Mutating an antibody Fv against phosphoribosyl-ATP pyrophosphatase

The surface this antibody covers on phosphoribosyl-ATP pyrophosphatase from Zymomonas mobilis is mostly helical. It combines a patch of aliphatic side chains, a band rich in acidic residues, and some aromatic and basic groups. Every structure and outcome here comes from a prediction model, with no measurement of binding behind it.

Target sequence: MSEETLAYIESVIAERRKASPEDSYVSSLFHRGTAHIAQKVGEEAVETVIAALAQDKKSLESEAADLIFHLAVLLADRGSSFENVFSELRRREGVSGHAEKAARPKS

Starting antibody: VH: EVQLVQSGAEVKKPGESLKISCKGSGYYSRAEGDAWVRQMPGKGLEWMGMIYPLLNYIRYSPSFQGQVTISADKSITTAYLQWSSLKASDTAMYYCARILGRAINAMEYWGQGTLVTVSS VL: DIVMTQTPLSSPVTLGQPASISCRSSQSLEDWKGDTWLSWLQQRPGQPPRLLIYKVSNLASGVPDRFSGSGAGTDFTLKISRVEAEDVGVYYCMQSLDYPWTFGGGTKVEIK

Backbone model:
Amino acid sequence: MSEETLAYIESVIAERRKASPEDSYVSSLFHRGTAHIAQKVGEEAVETVIAALAQDKKSLESEAADLIFHLAVLLADRGSSFENVFSELRRREGVSGHAEKAARPKS
Amino acid sequence: EVQLVQSGAEVKKPGESLKISCKGSGYYSRAEGDAWVRQMPGKGLEWMGMIYPLLNYIRYSPSFQGQVTISADKSITTAYLQWSSLKASDTAMYYCARILGRAINAMEYWGQGTLVTVSS
Amino acid sequence: DIVMTQTPLSSPVTLGQPASISCRSSQSLEDWKGDTWLSWLQQRPGQPPRLLIYKVSNLASGVPDRFSGSGAGTDFTLKISRVEAEDVGVYYCMQSLDYPWTFGGGTKVEIK
């Protein structure tokens, strides 16, 4: 479910990237370039912290969604995706547990 | 009541340094920040930059990057705007405004302004 | 930087009559989730600016309902339904979609 939502967001970003930067926020981010996109990620991280400290739960969830969205844009700008990020996280958790499950098809 | 109190008017000569202040009273959250806005005589408003002291997060407008320094004290109740070497073109009214992200109350509270006059 | 253009520069209005101020941005102020980050400020003579309206159409605390905001995308309007003497001043639009935040050039409302 959450994986499907992230894939959907990435597909929306890919589609919106094709539009005119005057008409699409996403296209404007790509037109401005990597440094600008990276700054937006930092800004949304700050907004998330502010919401956690001084705003309600709905505000925190909203800013966290903004952060995730802009992170997706940054990943796409550099030719990556959340799938690649999750692969890295799984590697850190202990590949042996995951690899062991995949290696046990006969037992 | 929320109040932002700025330091008093300044009359300076070109080349002098200056640090003006904006202190919040009647409230505060350590997550709040301050923006600085310039208004040159008879002109409109210009956003100079802002600080979130708790986060040590500072952004400058490109027009002001390297021209001024924005800072805050460790109590995070007072923000500062400073020049290392004033120019006559720095003559203006300087306002601070309280910000809490881009939330609905951003820049709802403004200081009274600090008039800075730089002349020979 | 997002350029904000206001018209008219000056709006002389008869007391009790409506006033309308336009603001245009160089790009859409709508973010990815549909929120539009356009505010209106009022600056009375000799006073600091005051927030009137945020997110296009929401009145700030203590602002009378004769003020209203509308618009979308790149085109926005502030209206005063019946101008009163205390409404004299300069009105600014401001965007907070992207840093640096930017202001329009201002519209002076005055009684004729």
């Amino acid at each position: 479910m959450s994986e499907e939502t992230l894939a959907y967001i990435e597909s929306v970003i890919a589609e919106r990237r094709k539009a005119s930067p005057e008409d699409s926020y996403v296209s404007s981010l790509f037109h401005r370039g990597t440094a600008h996109i990276a700054q937006k990620v930092g800004e949304e991280a700050v907004e998330t912290v502010i919401a956690a400290l001084a705003q309600d739960k709905k505000s925190l969830e909203s800013e966290a969604a903004d952060l995730i969205f802009h992170l997706a844009v940054l990943l796409a700008d550099r030719g990556s995706s959340f799938e690649n990020v999750f692969s890295e996280l799984r590697r850190r958790e202990g590949v042996s547990g995951h690899a062991e499950k995949a290696a046990r098809p006969k037992s | 009541e929320v109040q932002l109190v700025q330091s008093g008017a300044e009359v300076k000569k070109p080349g002098e340094s200056l640090k003006i202040s904006c202190k919040g009273s009647g409230y505060y959250s350590r997550a709040e920040g301050d923006a600085w806005v310039r208004q040159m005589p008879g002109k409109g408003l210009e956003w100079m930059g802002m600080i979130y002291p708790l986060l040590n997060y500072i952004r400058y407008s490109p027009s002001f990057q390297g021209q001024v320094t924005i800072s805050a004290d460790k109590s995070i109740t007072t923000a500062y705007l400073q020049w290392s070497s004033l120019k006559a073109s720095d003559t203006a009214m300087y306002y601070c405004a309280r910000i809490l992200g881009r939330a609905i109350n951003a820049m709802e509270y403004w200081g009274q302004g600090t008039l800075v006059t730089v002349s020979s | 930087d997002i350029v904000m253009t206001q018209t008219p520069l000056s709006s002389p209005v008869t007391l009790g009559q409506p006033a309308s101020i336009s603001c245009r941005s160089s790009q859409s102020l709508e973010d990815w989730k549909g929120d539009t980050w356009l505010s209106w400020l009022q600056q009375r003579p000799g006073q600091p600016p005051r927030l009137l309206i945020y997110k296009v159409s929401n009145l700030a605390s203590g602002v009378p309902d004769r003020f209203s905001g509308s618009g979308a995308g790149t085109d926005f309007t502030l209206k005063i339904s019946r101008v009163e003497a205390e409404d004299v001043g300069v009105y600014y639009c401001m965007q907070s979609l992207d840093y640096p935040w930017t202001f329009g050039g201002g519209t002076k409302v005055e009684i004729k």

Residues are numbered sequentially along each chain, not by an antibody numbering scheme. Each trial is compared with the reference, the best design up to that point.

What happens when heavy-chain Y52F removes a hydroxyl from CDR-H2? The calculation slightly disfavors it, and the starting design remains the reference. Either ring rests against the target's Ile50, but the surrounding contacts shift. Heavy-chain Leu55 trades the target's Val46 for Ile50 and heavy-chain Leu100 loses its packing, while heavy-chain Arg30 and Leu54 gain contacts. The small cost may come from this rearrangement.

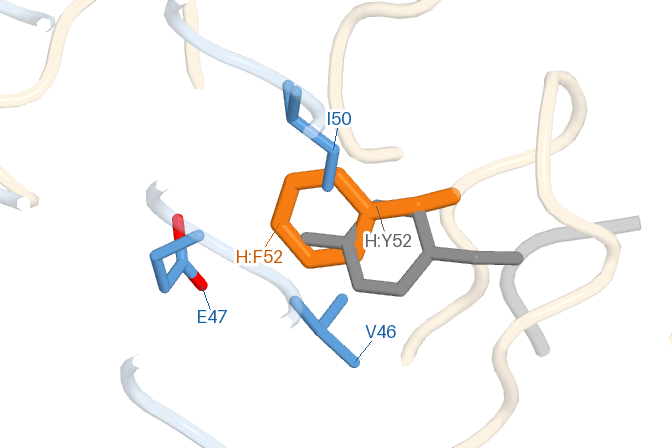
Heavy-chain Y52F, with the old side chain in gray, the new one in orange, and the target's Val46, Glu47 and Ile50 in blue. In every panel, a dashed line is a polar contact in that particular model; the text follows the consensus of the predictions, so the two can differ.

How does the pair heavy-chain E32P/light-chain D35K, in CDR-H1 and CDR-L1, fare? It is predicted to stabilize the complex and becomes the reference. Neither position has a lasting contact with the target, before or after. Elsewhere, heavy-chain Tyr52 gains packing and a hydrogen bond with the target's Glu47, and heavy-chain Arg30 bonds to the target's backbone at Leu53, while heavy-chain Leu100 loses its packing. Removing negative charge may suit this acidic surface, and proline may restrain the loop, but neither mutation can be credited alone.

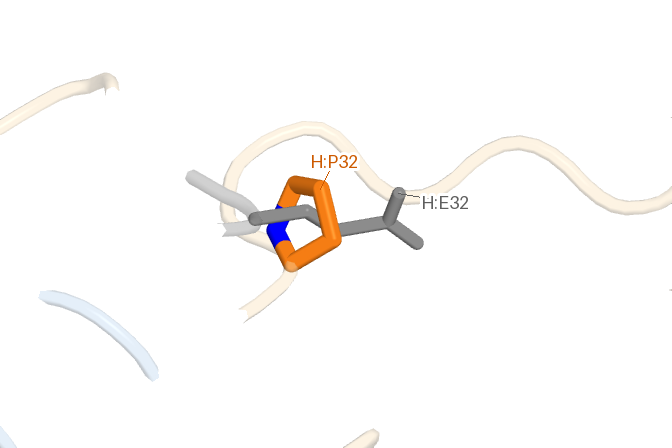
Heavy-chain E32P, with no target residue near enough to be drawn.

What does heavy-chain I58T do in CDR-H2? It brings a predicted loss, so isoleucine stays. Neither side chain engages the target steadily, yet the newly acquired contacts of heavy-chain Tyr52 and Arg30 disappear. Heavy-chain Ala31 gains packing on the target's Leu53, but light-chain Asp31 comes near the like charge of the target's Asp66. The effect seems indirect, perhaps because isoleucine helps support the loop.

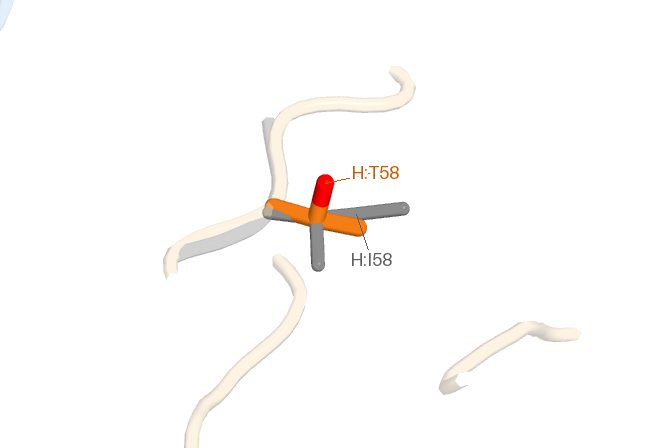
Heavy-chain I58T, shown without target residues because none lies close.

How does the complex respond to heavy-chain S29W in CDR-H1? The prediction is essentially unchanged, and serine is retained. Serine only grazes the target's Ala54, whereas tryptophan packs against it. Meanwhile, heavy-chain Arg102 loses a salt bridge to the target's Asp66, which may offset whatever the added packing provides.

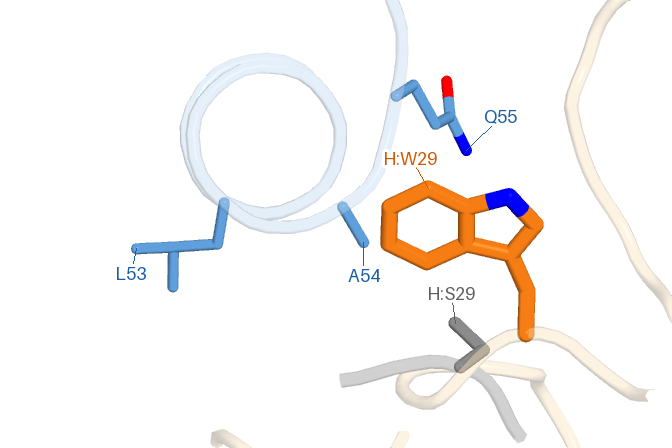
Heavy-chain S29W beside the target's Leu53, Ala54 and Gln55.

What follows from light-chain K33N in CDR-L1? The result is a slight predicted gain, and the mutation joins the reference. Lysine forms a salt bridge with the target's Asp66 and a hydrogen bond with its Ser62, while asparagine makes no persistent contact. The contacts do not explain the gain, although surface salt bridges often contribute little once the cost of shedding water is paid.

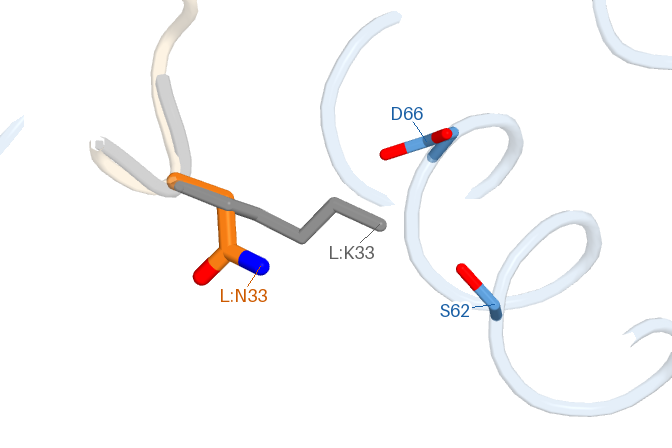
Light-chain K33N with the target's Ser62 and Asp66.

What is the effect of exchanging aromatic rings next door, with light-chain W32Y? It is predicted to destabilize the complex greatly, and tryptophan stays. Tryptophan lies against the target's Tyr25, Asp66 and Phe69, hydrogen-bonds to Asp66, and uses its backbone to bond to Arg16. Tyrosine keeps these contacts and adds the target's His70 and bonds to the target's backbone. Across the interface, however, heavy-chain Tyr52 lets go of the target's Glu47, and heavy-chain Arg102 loses its salt bridge to that residue. Accommodating tyrosine may shift the whole antibody, so extra local contacts need not mean a better fit.

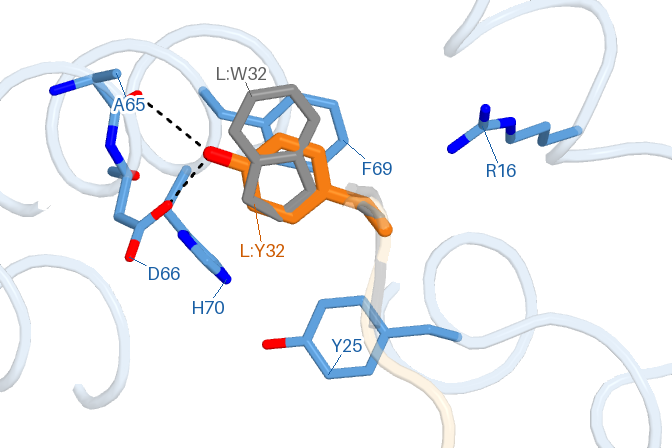
Light-chain W32Y among the target's Arg16, Tyr25, Ala65, Asp66, Phe69 and His70.

Where does light-chain E30V, also in CDR-L1, leave the design? The calculation is indifferent, and the reference stands. Both residues merely brush the target's Tyr25, which suggests a peripheral position. New packing between heavy-chain Tyr57 and the target's Glu43 brings no evident benefit.

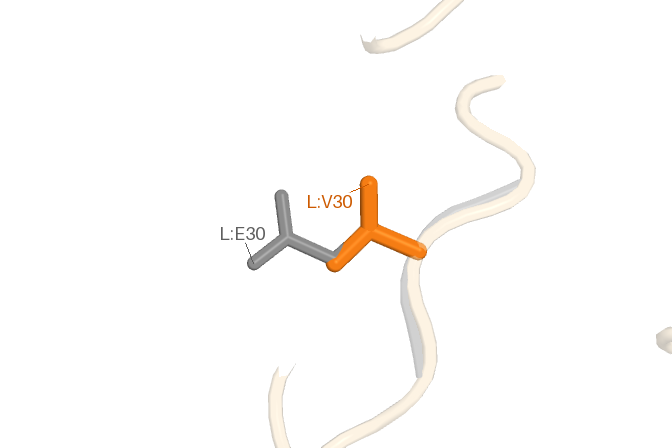
Light-chain E30V, with no target residue within drawing range.

What comes of heavy-chain R102H in CDR-H3? There is no appreciable predicted change, and arginine is kept. Arginine forms salt bridges with the target's Glu44, Glu47 and Glu63. Histidine gives these up but preserves the packing on Glu47 and Glu63 and hydrogen-bonds to the latter. That may be enough, or new hydrogen bonds from light-chain Gln27 and Leu97 may compensate, even as heavy-chain Arg59 loses the target's Gln39.

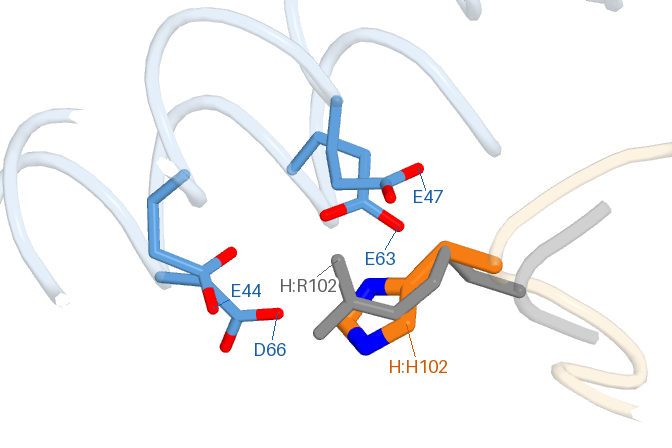
Heavy-chain R102H with the target's Glu44, Glu47, Glu63 and Asp66.

How does light-chain L97W in CDR-L3 turn out? It is strongly disfavored by the calculation and is dropped. Leucine sits against the target's Tyr25, but the tryptophan variant cannot be placed reliably, so its contacts are unknown. The larger ring may not fit here, though that is only a guess.

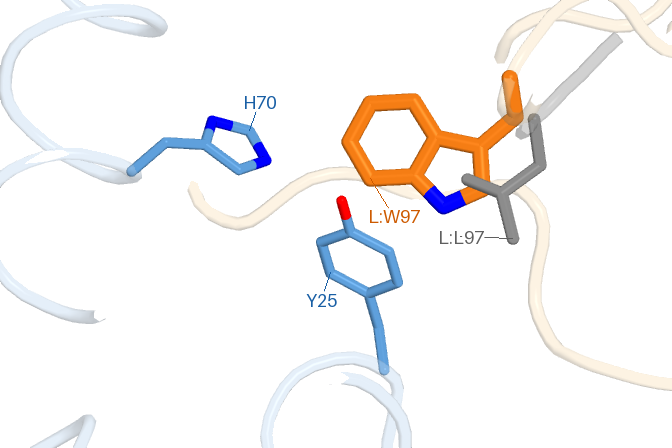
Light-chain L97W near the target's Tyr25 and His70.

What about the adjacent mutation, light-chain D98S? It is predicted to destabilize the complex, so aspartate remains. Aspartate makes salt bridges with the target's Arg32 and Lys40 and a hydrogen bond with its His36, whereas serine scarcely reaches Arg32. A carboxylate appears to suit this basic corner despite the like charge of the target's nearby Glu43.

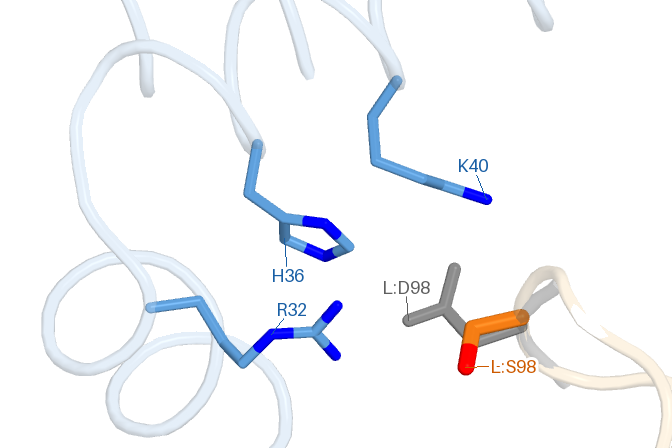
Light-chain D98S with the target's Arg32, His36 and Lys40.

What results from the combination heavy-chain L55A/light-chain L97I? It gives a predicted loss, and both leucines stay. In CDR-H2, leucine covers the target's Val46, Val49 and Ile50, which alanine hardly reaches, and heavy-chain Tyr52 also loses the target's Glu47. In CDR-L3, isoleucine maintains the packing on the target's Tyr25 and adds a hydrogen bond from its backbone to the target's Lys40. Reduced hydrophobic burial is a plausible cause, but neither mutation is tested alone.

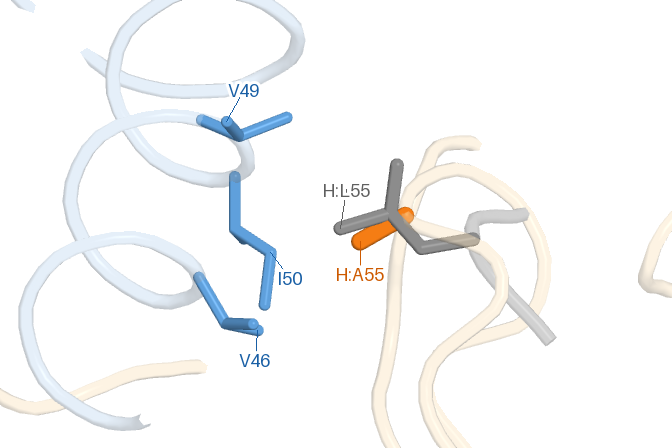
Heavy-chain L55A facing the target's Val46, Val49 and Ile50.

How does an aliphatic side chain perform in CDR-L1, with light-chain W32L? The predicted loss is large, and the reference is unchanged. Leucine contacts the target's Tyr25, Phe69 and His70, but lacks tryptophan's interactions with Asp66 and Arg16. As with tyrosine at this position, heavy-chain Tyr52 parts from the target's Glu47. Together, the substitutions suggest that the size and shape of the indole help seat both chains.

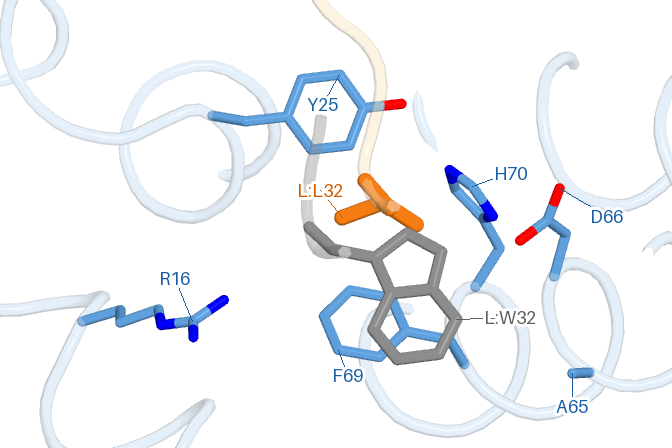
Light-chain W32L among the target's Arg16, Tyr25, Ala65, Asp66, Phe69 and His70.

What happens when heavy-chain G33R adds a side chain to CDR-H1? The calculation favors it, and it is carried forward. Glycine has no steady contact, and arginine only skims the target's Glu47. Heavy-chain Leu54 gains packing on the target's Ile50, while heavy-chain Leu55 leaves the target's Val46. Positive charge near the acidic band may help, but the direct contacts explain little.

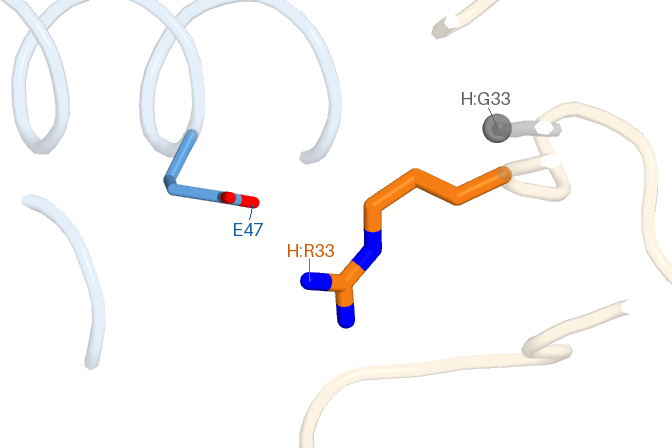
Heavy-chain G33R near the target's Glu47.

What does light-chain Q27L do in CDR-L1? It is neutral in the calculation and is not adopted. Glutamine lightly touches the target's Pro21, Glu22, Ser28 and Arg32, while leucine settles against Ser28 and Arg32. Heavy-chain Arg59 also exchanges a hydrogen bond to the target's Gln39 for packing on its Glu43. These changes appear to be minor or to cancel.

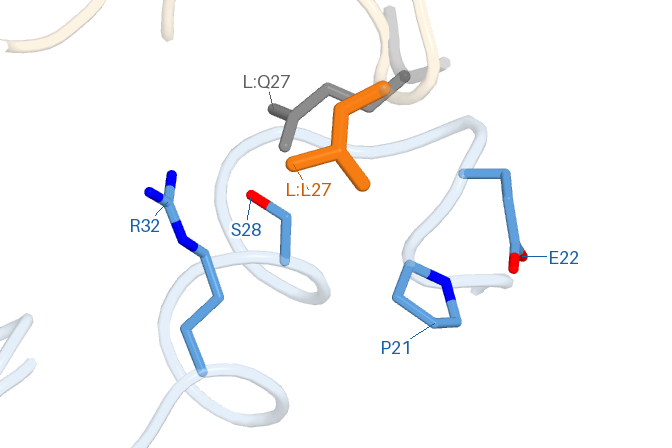
Light-chain Q27L with the target's Pro21, Glu22, Ser28 and Arg32.

The best design carries heavy-chain E32P/G33R and light-chain K33N/D35K. It shows a large predicted gain over the start, and its interface is modelled with confidence.

Final antibody: VH: EVQLVQSGAEVKKPGESLKISCKGSGYYSRAPRDAWVRQMPGKGLEWMGMIYPLLNYIRYSPSFQGQVTISADKSITTAYLQWSSLKASDTAMYYCARILGRAINAMEYWGQGTLVTVSS VL: DIVMTQTPLSSPVTLGQPASISCRSSQSLEDWNGKTWLSWLQQRPGQPPRLLIYKVSNLASGVPDRFSGSGAGTDFTLKISRVEAEDVGVYYCMQSLDYPWTFGGGTKVEIK

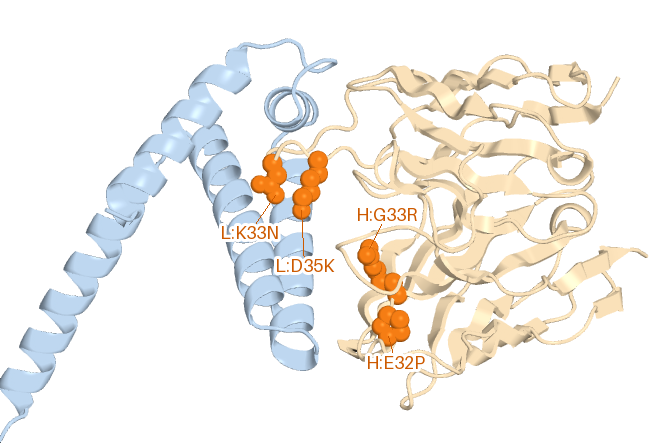
The whole final complex, with the target in pale blue, the antibody in pale orange, and side chains that differ from the start as orange spheres.

Against this target, the predictions favor tryptophan at light-chain position 32, beside the target's Tyr25, Asp66 and Phe69, and aspartate at light-chain position 98, facing its Arg32 and Lys40. They prefer leucine to tryptophan at light-chain position 97. They also favor designs in which heavy-chain Leu55 covers the aliphatic patch around the target's Ile50 and heavy-chain Tyr52 hydrogen-bonds to the target's Glu47. Over the acidic band, heavy-chain position 102 accepts arginine or histidine.

Making the loops more positive accompanies the clearer predicted gains, although not every salt bridge is worth keeping and extra hydrophobic packing at the rim adds little. The calculations argue against replacing light-chain Trp32, removing the carboxylate of light-chain Asp98, or assuming that a residue without target contacts, such as heavy-chain Ile58, is free to change.